Editing a nanobody against a Haladaptatus DUF7344 protein

The target is a DUF7344 domain-containing protein from Haladaptatus, and the sequence shown may be just one domain of it.

Target: MSTKEGEETNSIDADNVPAGNAPTPTRTVSLSVSATLELLASRKRRMVLEFLREMPDDTATVAELAEHLRQSGDESTDGTCQNISMMLTHAHLPKLEDASVIEREGRTVQYRRSDRLDDWLLRVRAEETN

The binder is a 126-residue nanobody, which starts as: QVQLVESGGGPVEAGGSLRLSCAASGRTDGLQLLAWFRQAPGKEREFLSVLSWSTGSTSIADSVKGRFTMSRDPAKITVYLQMNGLKPEDTAVYYCAALHFSWYFRRANPSYYSDWGQGTQVTVSS

Computed backbone of the complex, before any changes:
Amino acid sequence: MSTKEGEETNSIDADNVPAGNAPTPTRTVSLSVSATLELLASRKRRMVLEFLREMPDDTATVAELAEHLRQSGDESTDGTCQNISMMLTHAHLPKLEDASVIEREGRTVQYRRSDRLDDWLLRVRAEETN
Amino acid sequence: QVQLVESGGGPVEAGGSLRLSCAASGRTDGLQLLAWFRQAPGKEREFLSVLSWSTGSTSIADSVKGRFTMSRDPAKITVYLQMNGLKPEDTAVYYCAALHFSWYFRRANPSYYSDWGQGTQVTVSS
Repeated sequence: MSTKEGEETNSIDADNVPAGNAPTPTRTVSLSVSATLELLASRKRRMVLEFLREMPDDTATVAELAEHLRQSGDESTDGTCQNISMMLTHAHLPKLEDASVIEREGRTVQYRRSDRLDDWLLRVRAEETN
Repeated sequence: QVQLVESGGGPVEAGGSLRLSCAASGRTDGLQLLAWFRQAPGKEREFLSVLSWSTGSTSIADSVKGRFTMSRDPAKITVYLQMNGLKPEDTAVYYCAALHFSWYFRRANPSYYSDWGQGTQVTVSS
């Protein structure tokens, strides 16, 4: 569990800085190596997470996620936002939800950050842009 | 395609407050983010805050967290930057910027924002 939001690293504060000590946000999830690799295996899931990380509060609507995927030129069944929304709703978002890396409320999706997932997302994207 | 008009700048004494407004008009469909940046003389544009138009969620840059807050009026397609505890180093031209849906962007990087206002000057005297 080496997470960069510092659950391990920043908990050196046995030192007594109570509530203000760079604490790990309650939204952070810890993922195993295997779970992280499984989530990252799908380009569509990577794009969803990358988009959410850039949105305020790591939050976006399903419609925004669908439009993001549509504009990327990523492979889709027929390229409409409605069809992409169905694929997100029934394939990709449930997998992220099952791993507790997102929360869904109505039409809103919020990323619950994981240090390993965040770090590895950046690394995978760097490899893809080569 | 989106016109952005900032207002509310001007001179203010150190420790004072200002509220900047940015009204968006024109083609506002597809508007994803509205952001505030500022640029002091001789410096690069600095990201201050961003708001998601669809959810109303905001993020504030660490450098001004606790002093600046961003909000919106959805009925007027207007965002605000409330600036408290102003300091002489806050003197800058403040810009509103809009980002439309894009497959890739960095919210704090001005190069991804396609529409910009003319800016409003904020001058903080000691």

Numbering runs sequentially along each chain, without an antibody scheme. The target's site includes a helical stretch bearing Glu50, Phe51, Arg53 and Glu54, a loop with Met55 and Pro56, another helical stretch from Glu64 to Ser72, and Arg125 farther along the chain. All structures and outcomes here are computed rather than measured, with each edit's effect inferred from how a model rates the predicted interface. Every design is made from, and compared with, the working design, the best so far.

1. What happens when the binder's Ser52 goes to Val and Thr55 to Ile, both in CDR2? Predicted binding is sharply reduced. Ser52 rests against the target's Pro56, while Thr55 only grazes its Thr59 and Thr61. The variant cannot be placed reliably, so there are no new contacts to read, and neither edit can be blamed individually. Both are dropped.

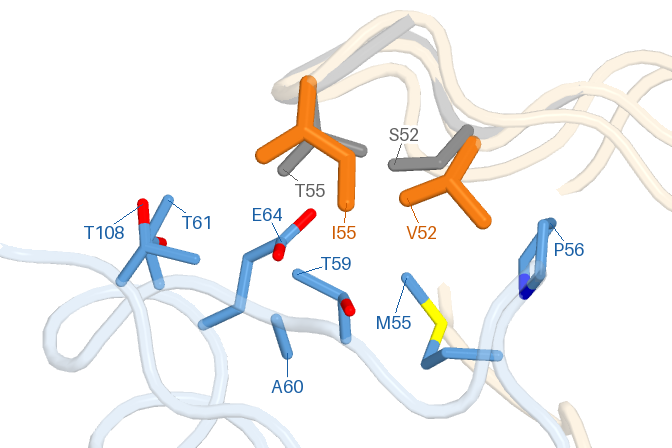
Ser52 to Val and Thr55 to Ile, laid onto the earlier pose near the target's Pro56, Thr59 and Thr61, with old side chains gray, new ones orange and target residues blue. In every panel, a dashed line is a polar contact in that particular model; the description keeps to bonds found in a majority of the models.

2. What does Arg107 to Lys do in CDR3? Predicted binding is improved, and the edit is kept. Arginine lies against the target's Glu54 and hydrogen-bonds to the backbone of its Met55. Lysine bonds to the target's Arg53 backbone instead, while the binder's main-chain bond to Glu54 survives. The slimmer cation may fit more easily among these backbone carbonyls.

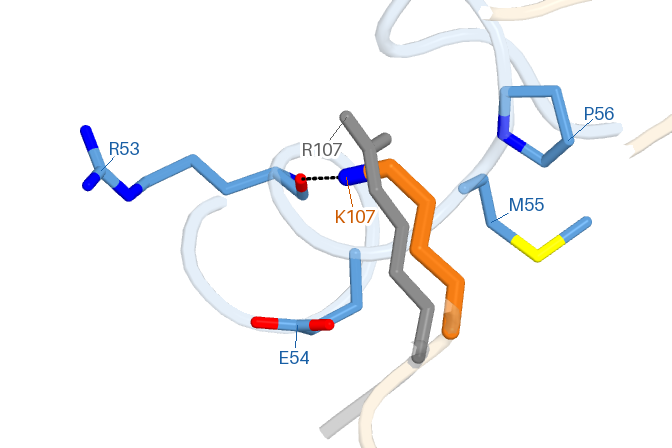
Arg107 to Lys, with the target's Arg53, Glu54, Met55 and Pro56.

3. How does Trp103 to Thr, also in CDR3, fare? It gives improved predicted binding and joins the working design. Tryptophan leans on the target's Gln71, with a main-chain hydrogen bond to its His68. Threonine hydrogen-bonds to Gln71 and sits against neighbouring Ser72. This polar end of the helix may be an awkward place for a broad, rigid ring.

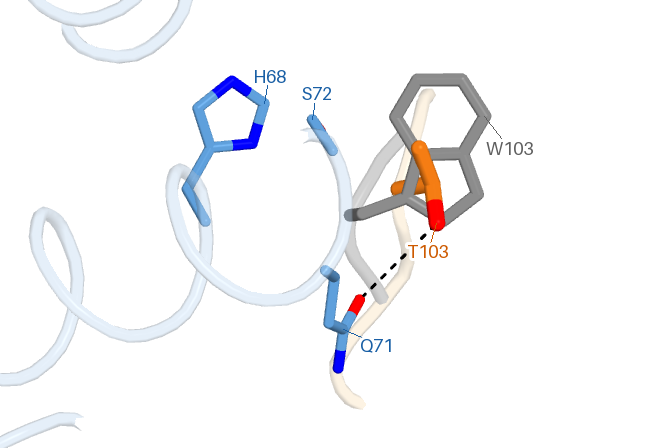
Trp103 to Thr, with the target's His68, Gln71 and Ser72.

4. What comes of Thr55 to Arg in CDR2? Predicted binding is greatly reduced, so threonine stays. Arginine presses against the target's Thr59 and Thr61, which threonine only brushes. Elsewhere, the binder gains contacts with the target's Glu50, Phe51 and His68, but its Val50 and Ser57 leave Pro56 and its Phe105 leaves Met55. The longer side chain seems to lever the binder off the target's loop.

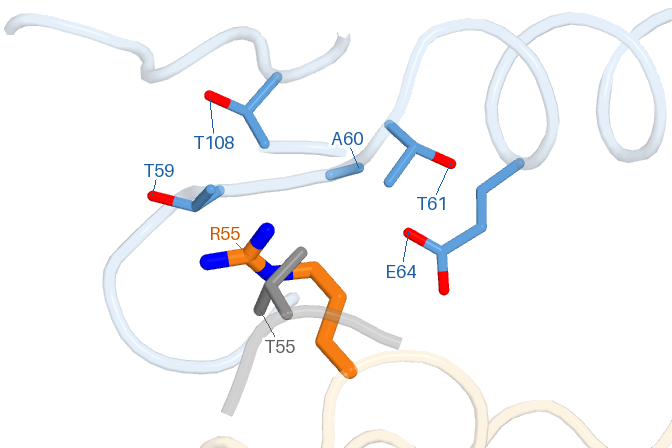
Thr55 to Arg, with the target's Thr59, Ala60 and Thr61.

5. Back in CDR3, what about Thr103 to Arg? Predicted binding is essentially unchanged, and threonine is retained. Arginine loses the contact with the target's Ser72 but bonds to Gln71 through its own main chain. Evidently a long side chain is tolerated here, perhaps because a flexible one can turn toward solvent.

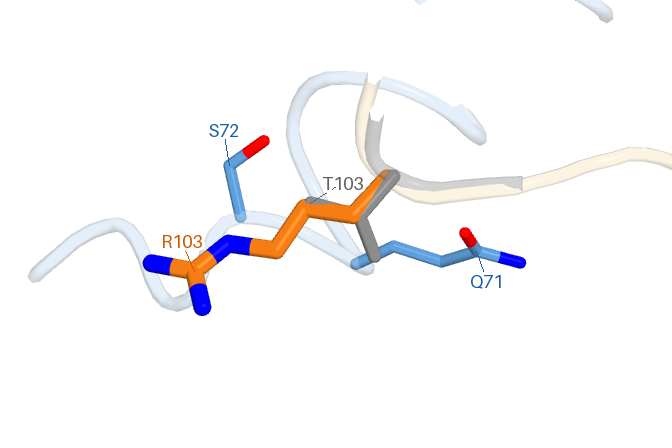
Thr103 to Arg, with the target's Gln71 and Ser72.

6. What follows from Gln32 to Leu in CDR1, together with Thr103 to Pro? Predicted binding is improved, and both edits are carried forward. Glutamine meets only the target's Met55, whereas leucine also reaches Phe51 and Glu64. Proline gives up the hydrogen bond to Gln71 and only skims that helix, while the binder's Ser59 gains contact with the target's Pro56. Leucine plausibly suits the oily Phe51–Met55 patch, but the pairing leaves the credit undivided.

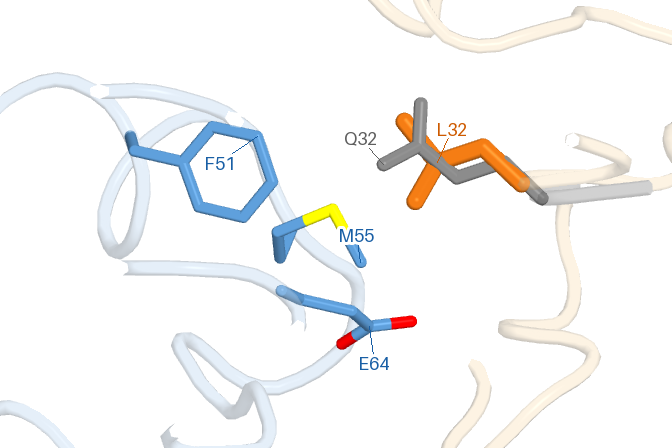
Gln32 to Leu, with the target's Phe51, Met55 and Glu64.

7. How does the neighbouring CDR1 position respond to Leu33 to Tyr? With steeply reduced predicted binding, so leucine remains. It nestles against the target's Met55 and Pro56, whereas the tyrosine variant yields no trustworthy pose. A larger ring with a hydroxyl may crowd this nonpolar spot, though there are no new contacts to confirm that.

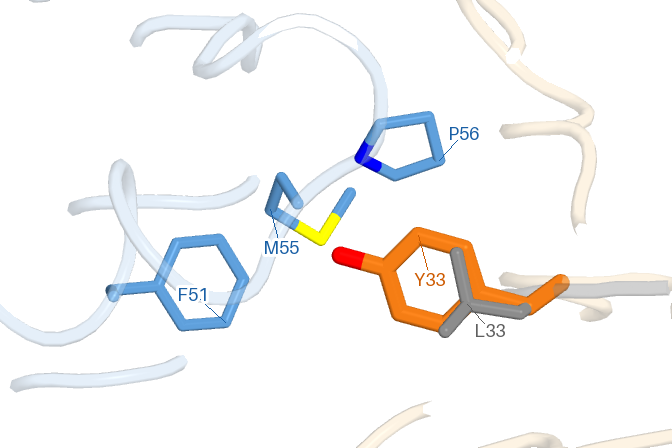
Leu33 to Tyr, laid onto the earlier pose beside the target's Phe51, Met55 and Pro56.

8. What is the effect of Thr58 to Ile in CDR2? Predicted binding is about unchanged, and the edit is set aside. Both residues make only glancing contact with the target's Pro56 and Asp57, so the added hydrophobic surface probably has little to bury itself against.

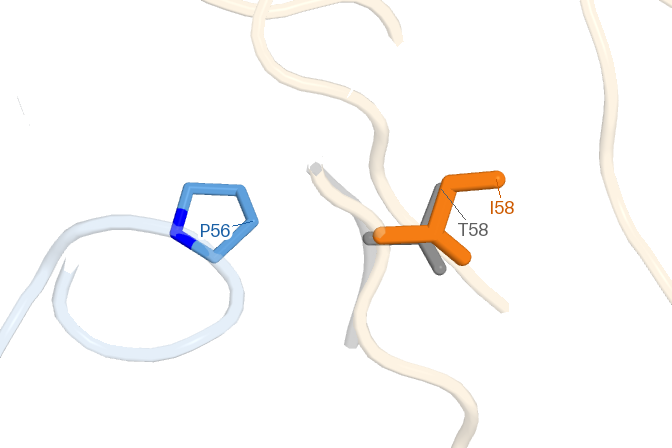
Thr58 to Ile, with the target's Pro56.

9. And Ser57 to Thr, one position earlier? This leaves predicted binding effectively unchanged, and serine stays. Threonine preserves serine's contact with the target's Pro56, adds a hydrogen bond to that residue's backbone, and reaches Asp57 and Thr59. The extra contacts bring no clear gain, possibly because they replace equally good ones with water.

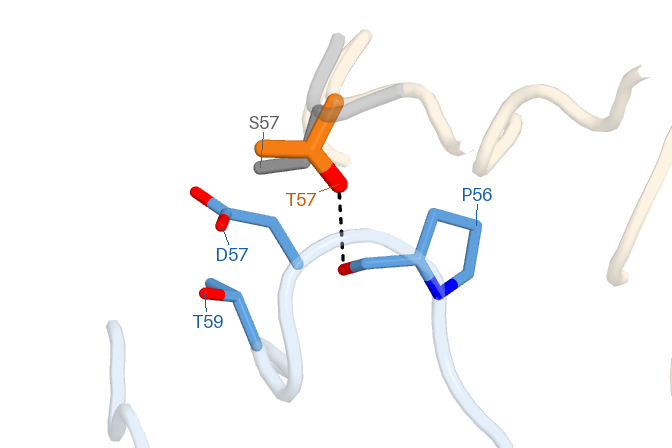
Ser57 to Thr, with the target's Pro56, Asp57 and Thr59.

10. Where does Pro103 to Arg take the working design? Predicted binding is much the same, so proline is kept. Where proline skims the helix, arginine lies against the target's Ser72 and bonds to its backbone. Arginine has now matched both threonine and proline, suggesting that no particular side-chain bond matters much here.

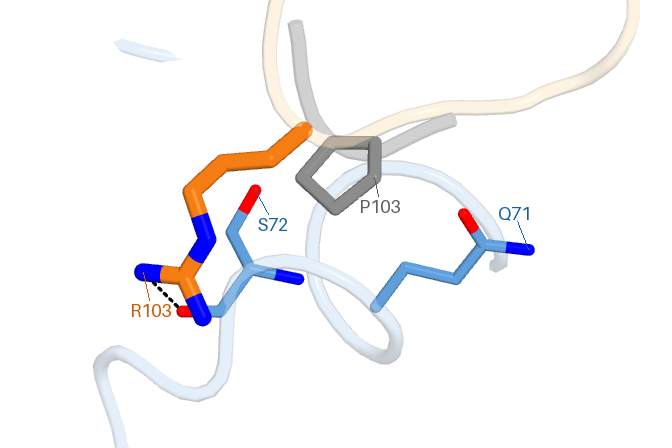
Pro103 to Arg, with the target's Gln71 and Ser72.

11. What if Ser57 goes to Ala? Predicted binding is practically unchanged, and the edit is not adopted. Alanine touches the target's Pro56 just as serine does. With serine, threonine and alanine all comparable, the hydroxyl looks dispensable.

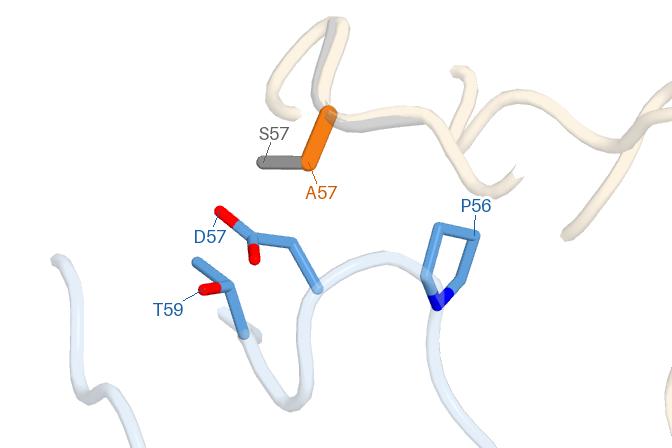
Ser57 to Ala, with the target's Pro56, Asp57 and Thr59.

12. What does Phe101 to His mean for CDR3? It means roughly unchanged predicted binding, and phenylalanine stays. Both rings lie along the target's Glu64 and Glu67, but histidine loses touch with Phe51. A smaller, more polar ring apparently serves well enough against this acidic helix face.

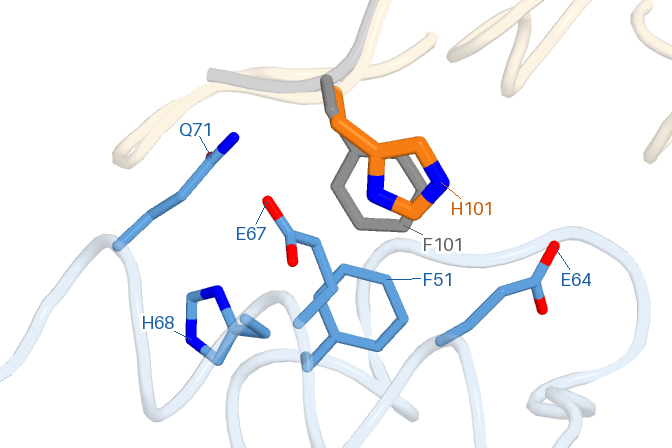
Phe101 to His, with the target's Phe51, Glu64 and Glu67.

13. How does Ser54 to Arg play out in CDR2? Predicted binding is largely unchanged, so serine is retained. Its hydrogen bond to the target's Glu64 gives way to simple contact between arginine and that glutamate. No salt bridge appears: opposite charges can be neighbours without pairing.

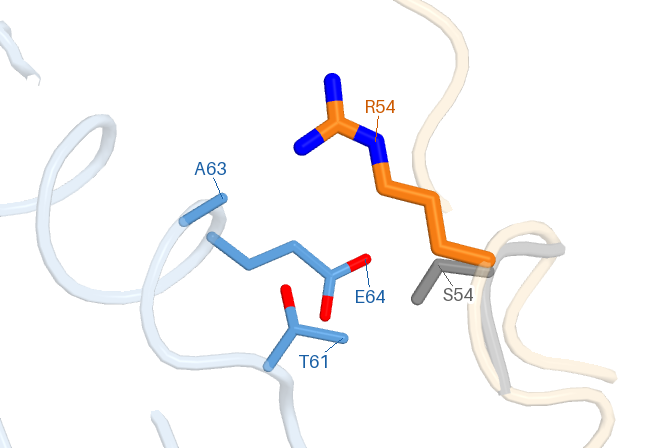
Ser54 to Arg, with the target's Thr61, Ala63 and Glu64.

14. What results from Ser52 to Met in CDR2, combined with Phe101 to Leu in CDR3? Predicted binding is heavily reduced, and both are discarded. Ser52 adjoins the target's Pro56, and Phe101 spans its Phe51, Glu64 and Glu67, but the variant has no dependable pose. Methionine may be too long, or the flat ring may be missed; this design cannot separate the two.

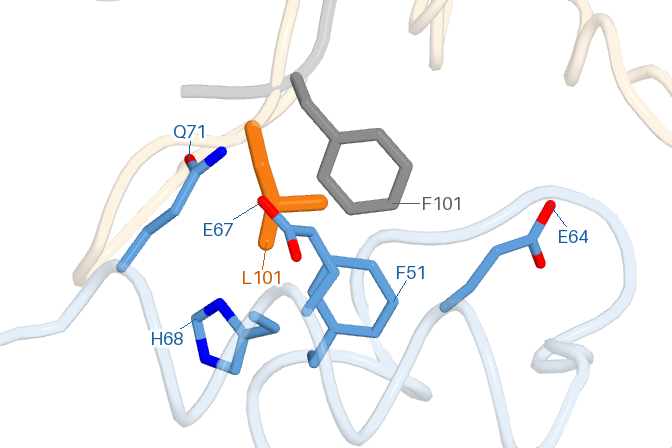
Phe101 to Leu, with the target's Phe51, Glu64 and Glu67.

15. What about Ser52 to Val by itself? Predicted binding is improved, and valine enters the working design. It covers the target's Met55 as well as Pro56, and a compact hydrophobic group plausibly suits that pair. The pose also shifts: the binder's Leu33 leaves both residues and Leu32 leaves Glu64, while its Ser102 backbone bonds to the target's His68, Pro103 settles against Gln71 and Tyr104 reaches Glu50. This casts suspicion on Ile55 in the first design, although other positions have changed since then.

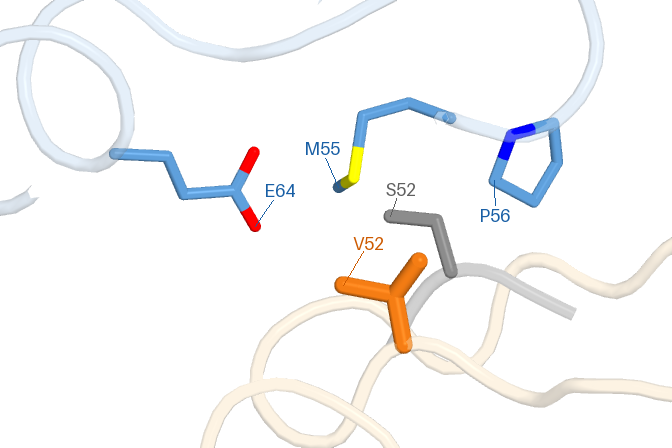
Ser52 to Val, with the target's Met55, Pro56 and Glu64.

16. What does Phe101 to Tyr bring? Predicted binding is virtually unchanged, and phenylalanine remains. Either ring contacts the target's Phe51, Glu64, Glu67, His68 and Gln71, and the added hydroxyl makes no hydrogen bond to the target.

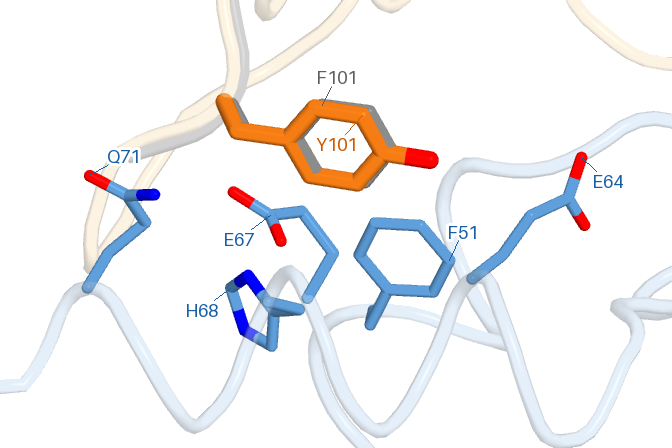
Phe101 to Tyr, with the target's Phe51, Glu64, Glu67, His68 and Gln71.

The best design overall is the fifteenth, carrying Leu32, Val52, Pro103 and Lys107. Its modelled interface is confident, and its predicted binding is greatly improved over the start.

Final design: QVQLVESGGGPVEAGGSLRLSCAASGRTDGLLLLAWFRQAPGKEREFLSVLVWSTGSTSIADSVKGRFTMSRDPAKITVYLQMNGLKPEDTAVYYCAALHFSPYFRKANPSYYSDWGQGTQVTVSS

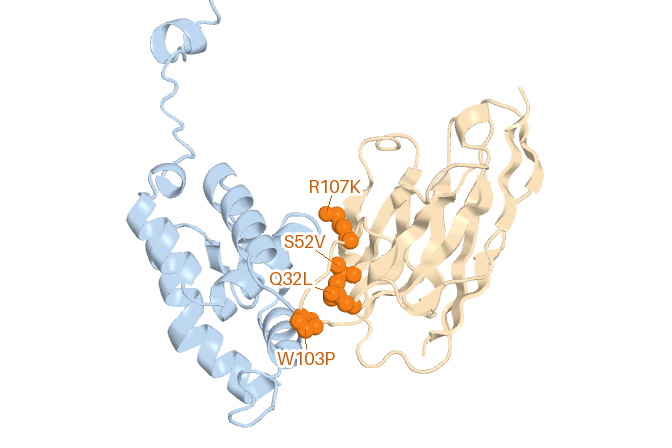
The whole final complex, with the target pale blue, the binder pale orange and side chains that differ from the start as orange spheres.

So what does this target want? The predictions favor modest hydrophobic side chains over its Phe51, Met55 and Pro56, supplied by the binder's Leu32 and Val52, with Phe105 also covering Phe51. They favor an aromatic ring at binder position 101, where Phe, His and Tyr perform alike. The binder's Arg106 forms a salt bridge with the target's Glu54, and its Tyr104 lies against Glu50 and Arg125, though neither these two nor Phe105 is tested by an edit. At binder position 107, lysine is preferred to arginine.

The binder's edges are more permissive: position 54 takes Ser or Arg, 57 takes Ser, Thr or Ala, 58 takes Thr or Ile, and 103 takes Thr, Pro or Arg. The predictions argue against Trp103, and strongly against Tyr33 and Arg55. The pairs Val52 with Ile55 and Met52 with Leu101 are also best avoided. Above all, the predictions favor covering the target's Met55–Pro56 loop without crowding it.